# Mutating an antibody Fv against a reactive intermediate/imine deaminase

The starting design is an antibody Fv that sits across a loop of its target, a reactive intermediate/imine deaminase, with the light chain also reaching a neighbouring helix. All structures and binding effects here are computed rather than measured, so they may be mistaken.

Target sequence: MKSIINTDKAPQPIGPYSQGIVADGGKLIFTAGQVGVNPATGDFVAGGIKEQVQQALENLKAVLEAGGGSLADVVKTTVFLKDLNDFAALNEVFALYFTQRQPARSAIQAARLPKDALVEIEAIAVV

Starting design: VH: QITLKESGPTLVKPTQTLTLTCTFSGFDIAKDLLSFSWIRQPPGKALEWLALIADFFPPRNNPSLKSRLTVTKDTSKNQVVLTMTNMDPVDTATYYCARLGSKENKAYWGQGTLVTVSS VL: DIQMTQSPSSLSTSVGDRVTITCRASQGIRYHLAWYQQKPGKAPKLLIYEASRLASGVASRFSGSGSGTDFTFTISSLQPEDVATYFCQQLYELPTTFGQGTKLEIK

Folding the sequences together gives this model.
Amino acid sequence: MKSIINTDKAPQPIGPYSQGIVADGGKLIFTAGQVGVNPATGDFVAGGIKEQVQQALENLKAVLEAGGGSLADVVKTTVFLKDLNDFAALNEVFALYFTQRQPARSAIQAARLPKDALVEIEAIAVV
Amino acid sequence: QITLKESGPTLVKPTQTLTLTCTFSGFDIAKDLLSFSWIRQPPGKALEWLALIADFFPPRNNPSLKSRLTVTKDTSKNQVVLTMTNMDPVDTATYYCARLGSKENKAYWGQGTLVTVSS
Amino acid sequence: DIQMTQSPSSLSTSVGDRVTITCRASQGIRYHLAWYQQKPGKAPKLLIYEASRLASGVASRFSGSGSGTDFTFTISSLQPEDVATYFCQQLYELPTTFGQGTKLEIK
Repeated sequence: MKSIINTDKAPQPIGPYSQGIVADGGKLIFTAGQVGVNPATGDFVAGGIKEQVQQALENLKAVLEAGGGSLADVVKTTVFLKDLNDFAALNEVFALYFTQRQPARSAIQAARLPKDALVEIEAIAVV
Repeated sequence: QITLKESGPTLVKPTQTLTLTCTFSGFDIAKDLLSFSWIRQPPGKALEWLALIADFFPPRNNPSLKSRLTVTKDTSKNQVVLTMTNMDPVDTATYYCARLGSKENKAYWGQGTLVTVSS
Repeated sequence: DIQMTQSPSSLSTSVGDRVTITCRASQGIRYHLAWYQQKPGKAPKLLIYEASRLASGVASRFSGSGSGTDFTFTISSLQPEDVATYFCQQLYELPTTFGQGTKLEIK
């Protein structure tokens, strides 16, 4: 069971995420970071940041499901961006994948990502 | 100009091991991000994916053929090699090496090599 | 495995006509679908990737649309050099799988 933290004593979220999440016990799932690589081709997906975010989230979904969880069980994400100006595009795609009880999130600009990926996302889930 | 060319035997007997080589020109598999597949097409039938070799993860084989396939690369010769054990007449097909990814908005296919399996 | 079913299996039409070929996946594949042209004795040639994106160097009369399970490939005005077999391929999960093909001929 996860519950949303919201307090006026800290800044409100500026995107599709929660200030924090309280998770009751259970099993923890920690994913490695996922980039916008299609596992059926071994290459980055075509297009730009939105397509790579979408593919990275699909990869996270697959890893979580293999661990007995789902995207709905995610309590925390950490997002590494090549360019933080992509924050609005990131939010657009996140809103499609995290529709209820959205995880807490950190998003930062990295100096360089593996194989010059545009995005890398890791997640923590509680089942 | 990037080209791929398959080479190897065109006739093998049942139970033998097939070794096919894909040689690259205009592309350095030691330096460039590698993602390539082996694909076959039985006469008059649909294409069948065999295996994928990529930089992001270990080689992946079609589960229906899993233990029969090995894919390796030889960067000194700029080649990718497919080994397929215990050949059977049903394995008669044209064998292709291909780069199927879309990061360059292109796919690259070799010309294919027909391998006939018969006694 | 994801089954790819093409329709029709063959098609005969006239130069200048609009050609439509469909492909259905047995489960959702989002937009991870490619269309290929294959002429006898030749390797497949990529025409469309990611369901709707035109491959480099491919004529603009070729197009694709769809997502999820239902996909459409279109030739807006058939040319004599377009006589070939056309395949779809899903690139959503391994094993990547292909449609059985549509043989296109000119009347």

Numbering runs sequentially along each chain, not by an antibody scheme. Heavy-chain Phe56 rests against target Val35, Val37, Phe44 and Lys115. Both chains close around the target loop from Asn38 to Asp43, while light-chain Arg30 and Arg53 form salt bridges with Glu58 and Glu51, respectively, on the target helix.

## Trial 1: light-chain R53K

R53K is predicted to be harmless, with no real gain. Arg53 in CDR-L2 pairs with target Glu51, whereas the shorter lysine hardly reaches it. Heavy-chain Lys103 also picks up contact with target Phe44. The salt bridge seems to contribute little, and the starting sequence remains the working design.

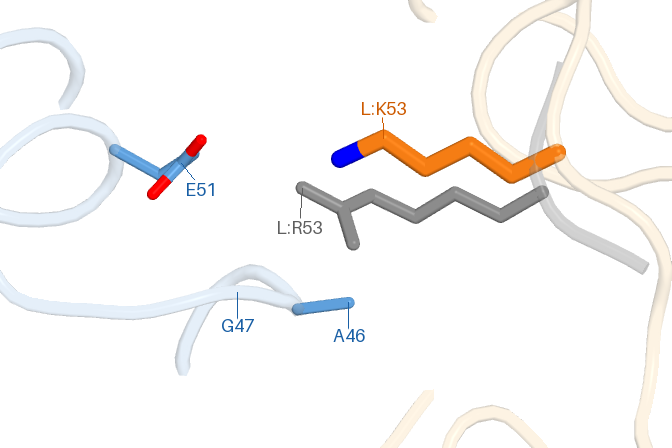
Light-chain R53K near target Ala46, Gly47 and Glu51, with the old side chain gray, the new one orange and target residues blue. These views use one predicted model apiece and draw its polar contacts as dashes; a bond that most other predictions lack is treated as absent in the text.

## Trial 2: heavy-chain L52F + light-chain E93P

Together, L52F + E93P are predicted to impair binding. In CDR-H2, Leu52 touches target Thr41, and phenylalanine extends that contact to Ala40 and Gly42. Position 93 in CDR-L3 only grazes target Ala40 either way.

Some contacts appear elsewhere, but heavy-chain Phe56 loses target Phe44 and light-chain Arg30 loses its hydrogen bond to target Gln54. Either the bulkier ring or the rigid proline could be shifting the fit. Neither is kept.

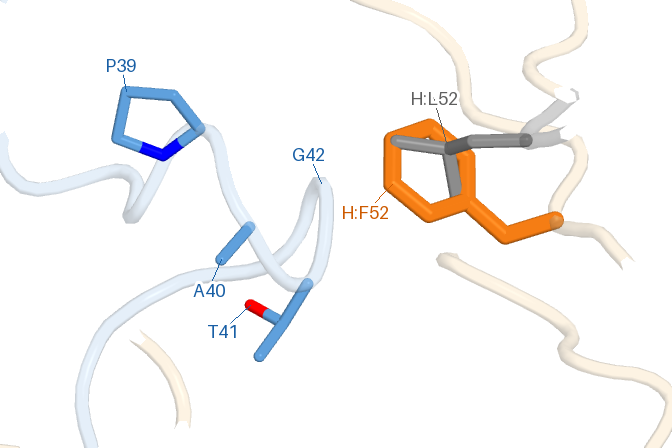
Heavy-chain L52F beside target Pro39, Ala40, Thr41 and Gly42.

## Trial 3: heavy-chain S35N

S35N is predicted to be helpful and enters the working design. Ser35 in CDR-H1 hydrogen-bonds to the backbone of target Thr41 and touches Gly42. Asparagine gives up that bond and lies against both Gly42 and Asp43.

Heavy-chain Leu33 and Lys103 gain contact with target Phe44, while heavy-chain Arg99 loses its salt bridge to target Asp43. A closer fit along the loop plausibly outweighs the lost polar interactions.

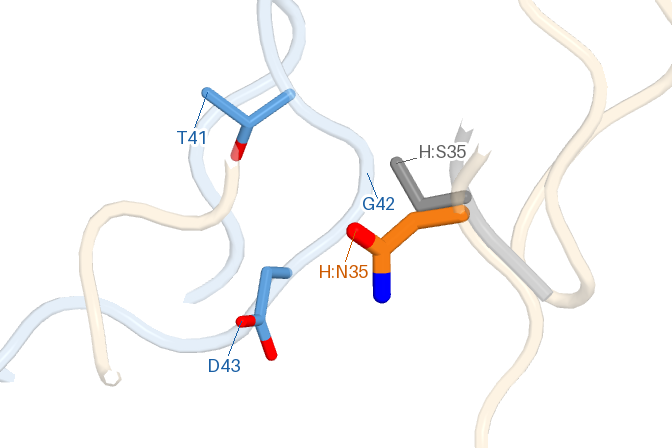
Heavy-chain S35N with target Thr41, Gly42 and Asp43.

## Trial 4: heavy-chain A54Y + light-chain L91N

The pair A54Y + L91N is predicted to be very harmful and is dropped. Ala54 in CDR-H2 just brushes target Gly42. Leu91 in CDR-L3 leans on target Thr41 and hydrogen-bonds through its backbone to target Asn38.

The variant cannot be placed reliably, so its contacts are unknown. Tyrosine may be too large to sit near the loop, or asparagine may remove useful nonpolar contact, but this trial cannot separate the two.

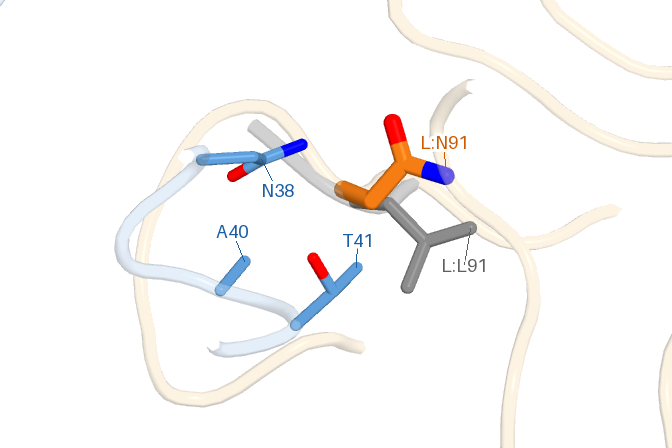
Light-chain L91N, with the variant laid onto the earlier design's pose, near target Asn38, Ala40 and Thr41.

## Trial 5: heavy-chain F57Q

F57Q is predicted to impair binding. The Phe57 ring in CDR-H2 covers target Pro39 and Gly42, whereas glutamine hydrogen-bonds to the Pro39 backbone. Heavy-chain Phe56 also gains target Pro114. Proline and glycine offer a good surface for a flat ring, and a hydrogen bond that competes with water probably cannot repay its loss. Phenylalanine stays.

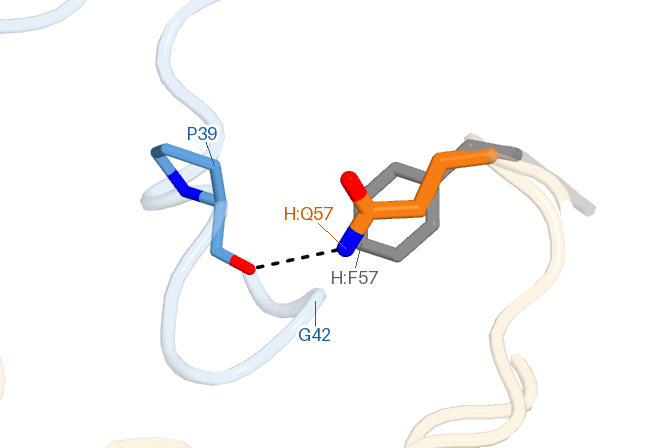
Heavy-chain F57Q next to target Pro39 and Gly42.

## Trial 6: light-chain Y49F + Y92R

Binding is predicted to stay about the same with Y49F + Y92R. Framework position 49 touches target Ala46 with or without its hydroxyl. In CDR-L3, Tyr92 skims target Asn38 and Ala40, while arginine forms a salt bridge with target Glu58. The cost of taking those charges out of water may cancel the benefit. The working design is unchanged.

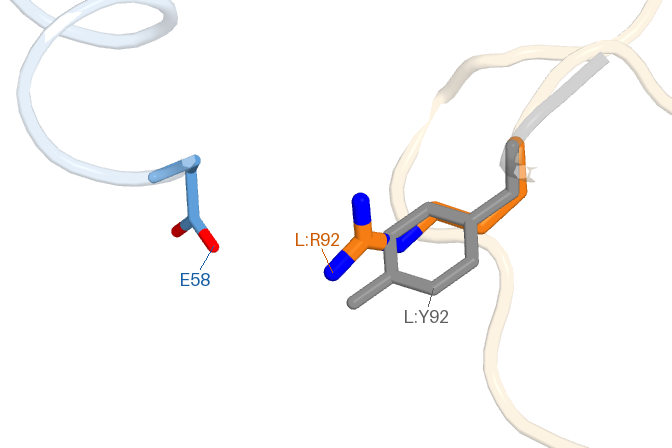
Light-chain Y92R and target Glu58.

## Trial 7: light-chain H32Y

H32Y is predicted to be harmful and is not kept. His32 in CDR-L1 hydrogen-bonds to target Gln55 in the starting design, but in the working design it only grazes Gln55 and Asn38. Tyrosine makes a hydrogen bond to Gln55 again, so the contacts alone do not explain the decline.

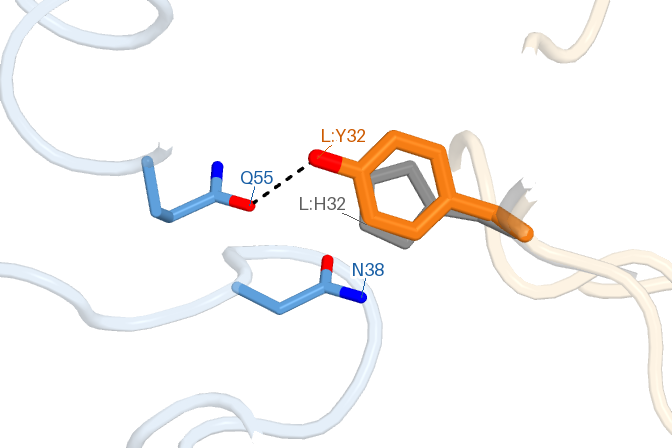
Light-chain H32Y with target Asn38 and Gln55.

## Trial 8: heavy-chain F56N

F56N is predicted to impair binding severely. Phe56 in CDR-H2 lies against target Val35, Val37, Phe44 and Lys115, and with asparagine there the complex has no dependable pose. A small polar amide is probably a poor cover for this largely hydrophobic patch. The working design keeps phenylalanine.

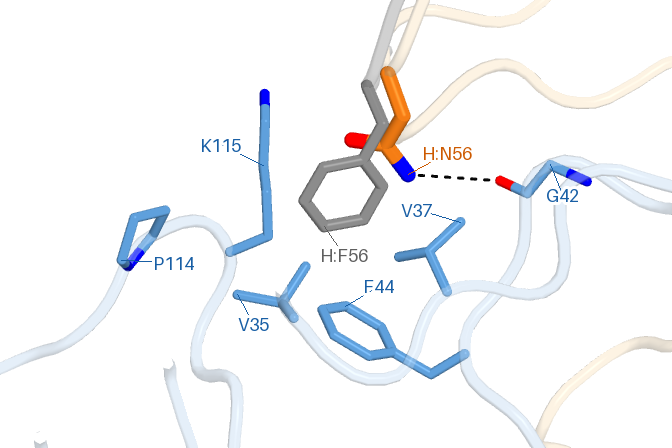
Heavy-chain F56N among target Val35, Val37, Phe44, Pro114 and Lys115.

## Trial 9: heavy-chain G101S

G101S is predicted to improve binding and joins S35N in the working design. This CDR-H3 position does little directly: glycine brushes target Thr41 and Asp43, and serine brushes only Asp43.

The larger changes involve other residues. Heavy-chain Ser102 now hydrogen-bonds to target Asp43 through both backbone and side chain, and heavy-chain Asn35 bonds to the target Thr41 backbone, although heavy-chain Lys103 leaves target Phe44. Serine is less flexible than glycine and may hold CDR-H3 in a shape that presents its neighbour better.

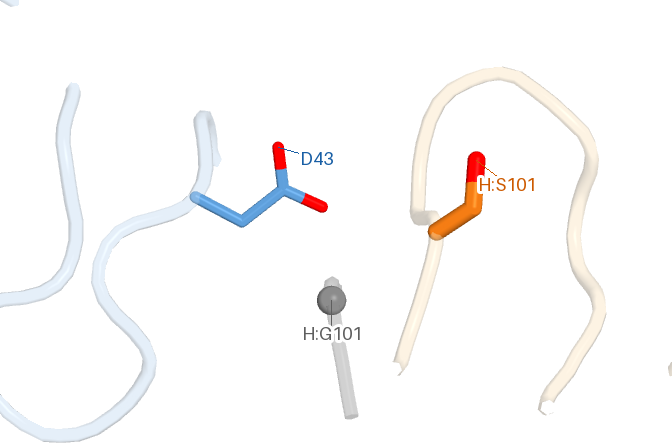
Heavy-chain G101S near target Asp43, with the old binder laid onto the new pose.

## Trial 10: heavy-chain F56L

F56L is predicted to be harmless but offers no advantage, so it is not adopted. Leucine loses target Val35 while retaining Val37, Phe44 and Lys115, and heavy-chain Ala54 settles against target Gly42. Compared with asparagine, this suggests that the patch needs hydrophobic bulk, though not necessarily an aromatic ring.

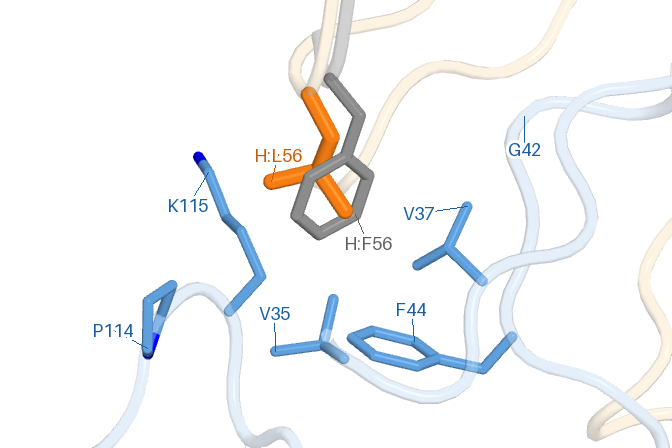
Heavy-chain F56L with target Val35, Val37, Phe44, Pro114 and Lys115.

## Trial 11: heavy-chain L33F

The predicted effect of L33F is neutral. Either side chain at this CDR-H1 position contacts target Asp43, Phe44 and Lys115, and heavy-chain Asn35 loses its bond to the target Thr41 backbone in the variant. The ring appears to fit without finding a new partner, and leucine stays.

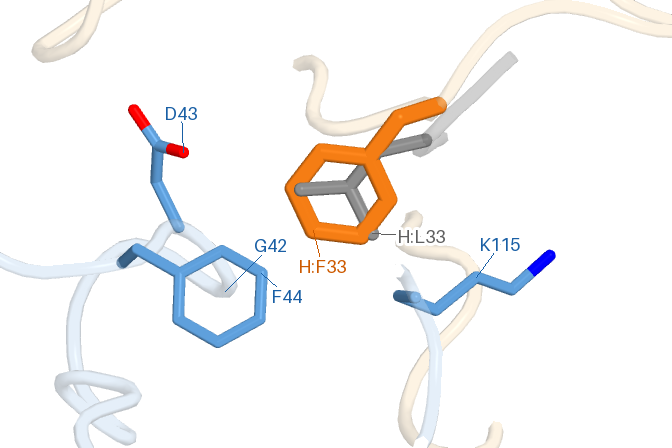
Heavy-chain L33F beside target Gly42, Asp43, Phe44 and Lys115.

## Trial 12: heavy-chain S102R + light-chain R53Q

Combining S102R + R53Q is predicted to be very harmful. Arginine at CDR-H3 position 102 keeps the backbone bond to target Asp43 and the contact with Ala46, but loses serine's side-chain bonds to Asp43 and the Phe44 backbone.

In CDR-L2, Arg53 touches target Ala46 and pairs with Glu51, while glutamine makes no lasting contact. Heavy-chain Asp55 also loses target Lys115. Both mutations remove interactions, so either could be responsible, and both are discarded.

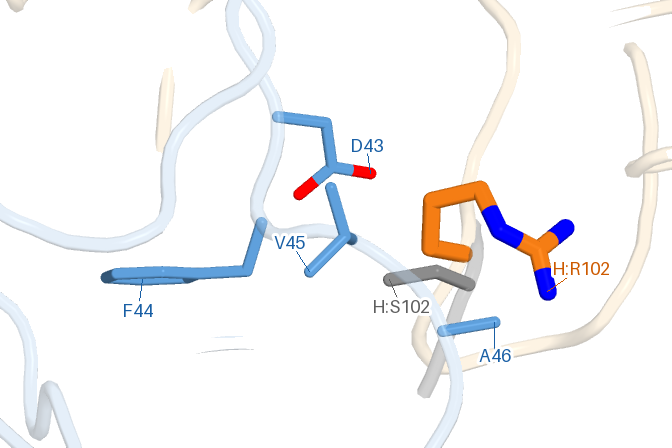
Heavy-chain S102R along target Asp43, Phe44, Val45 and Ala46.

## Trial 13: heavy-chain S102T + light-chain H32F

S102T + H32F is predicted to improve binding, and both mutations enter the working design. Threonine preserves serine's hydrogen bonds and, with its extra methyl group, adds contact with target Val45. In CDR-L1, phenylalanine rests against target Asn38 and Val45, which histidine scarcely reaches.

Light-chain Glu50 gains a hydrogen bond to the target Ala46 backbone, while light-chain Arg30 loses one to target Gln54. Burying Val45 between the chains is a plausible explanation, though neither mutation can take the credit alone.

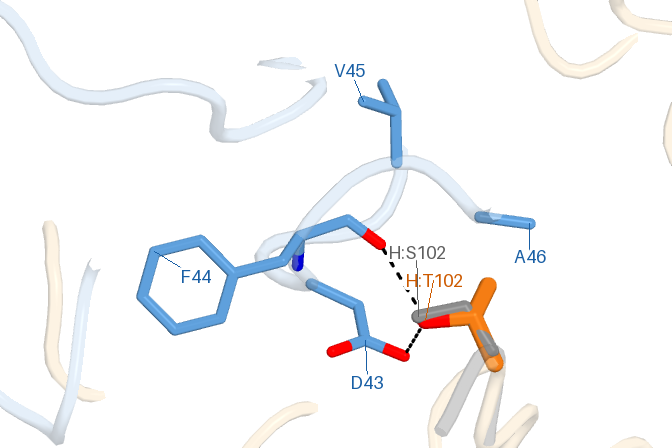
Heavy-chain S102T along target Asp43, Phe44, Val45 and Ala46.

## Trial 14: heavy-chain L52N

L52N is predicted to be harmful, so leucine stays. Asparagine largely gives up this CDR-H2 position's contact with target Thr41. Heavy-chain Phe57 gains target Val37 and heavy-chain Arg60 bonds to the target Pro39 backbone.

Against that, heavy-chain Asn35 and Thr102 lose target Asp43 and Val45, respectively, and light-chain Arg30 no longer rests on target Glu58. Leucine's nonpolar fit against Thr41 may help seat the whole loop.

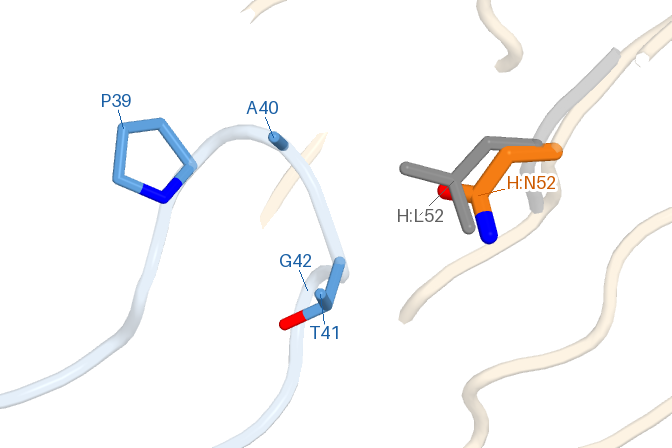
Heavy-chain L52N near target Pro39, Ala40, Thr41 and Gly42.

## Trial 15: heavy-chain T102R

T102R is predicted to impair binding and is not kept. Arginine retains the backbone bond to target Asp43, lies along Phe44, Val45 and Ala46, and bonds to the Val45 backbone. However, threonine's side-chain bonds to Asp43 and the Phe44 backbone disappear. This suggests that a short hydroxyl-bearing residue suits the site better than a long, charged one.

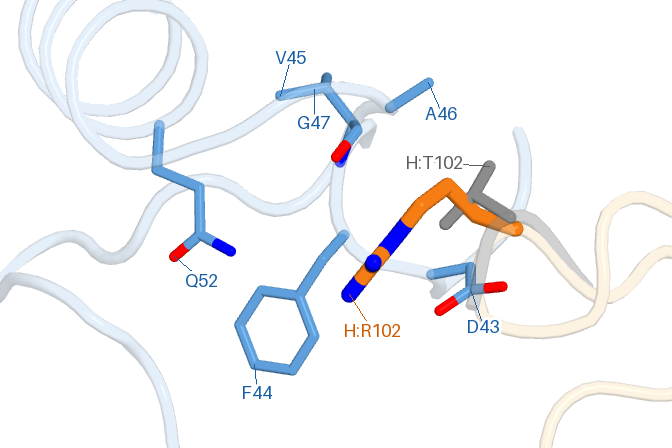
Heavy-chain T102R with target Asp43, Phe44, Val45, Ala46, Gly47 and Gln52.

## The resulting design

The best design carries heavy-chain S35N + G101S + S102T and light-chain H32F. It is predicted to bind far better than the starting design, and its interface is modelled with confidence.

Final sequence: VH: QITLKESGPTLVKPTQTLTLTCTFSGFDIAKDLLNFSWIRQPPGKALEWLALIADFFPPRNNPSLKSRLTVTKDTSKNQVVLTMTNMDPVDTATYYCARLSTKENKAYWGQGTLVTVSS VL: DIQMTQSPSSLSTSVGDRVTITCRASQGIRYFLAWYQQKPGKAPKLLIYEASRLASGVASRFSGSGSGTDFTFTISSLQPEDVATYFCQQLYELPTTFGQGTKLEIK

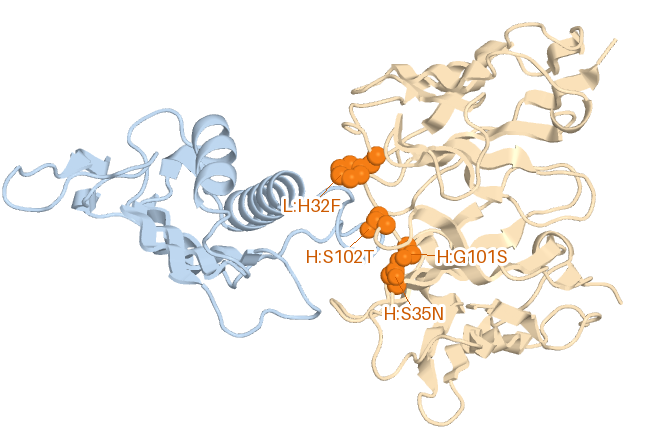
The whole final complex, with the target pale blue, the binder pale orange and the side chains that differ from the start as orange spheres.

## What this target wants from a binder

The predictions favor a close, largely nonpolar fit around the target loop from Val35 to Ala46. On the heavy chain, that means phenylalanine or leucine at 56 against target Val37 and Phe44, a ring at 57 over target Pro39 and Gly42, and leucine at 52 against target Thr41. Heavy-chain position 33 accepts leucine or phenylalanine.

The favored polar residues are small: heavy-chain Asn35, Ser101 and a hydroxyl-bearing residue at 102 that bonds to target Asp43 and the Phe44 backbone. Heavy-chain Thr102 and light-chain Phe32 are favored as a pair around target Val45, while light-chain Leu91 keeps its place by target Asn38 and Thr41.

The predictions argue against polar amides at heavy-chain 52, 56 or 57, arginine at heavy-chain 102, and tyrosine at light-chain 32. Salt bridges to the target helix appear to offer little, and an extra hydrogen bond is not expected to help when it costs a well-fitted hydrophobic contact.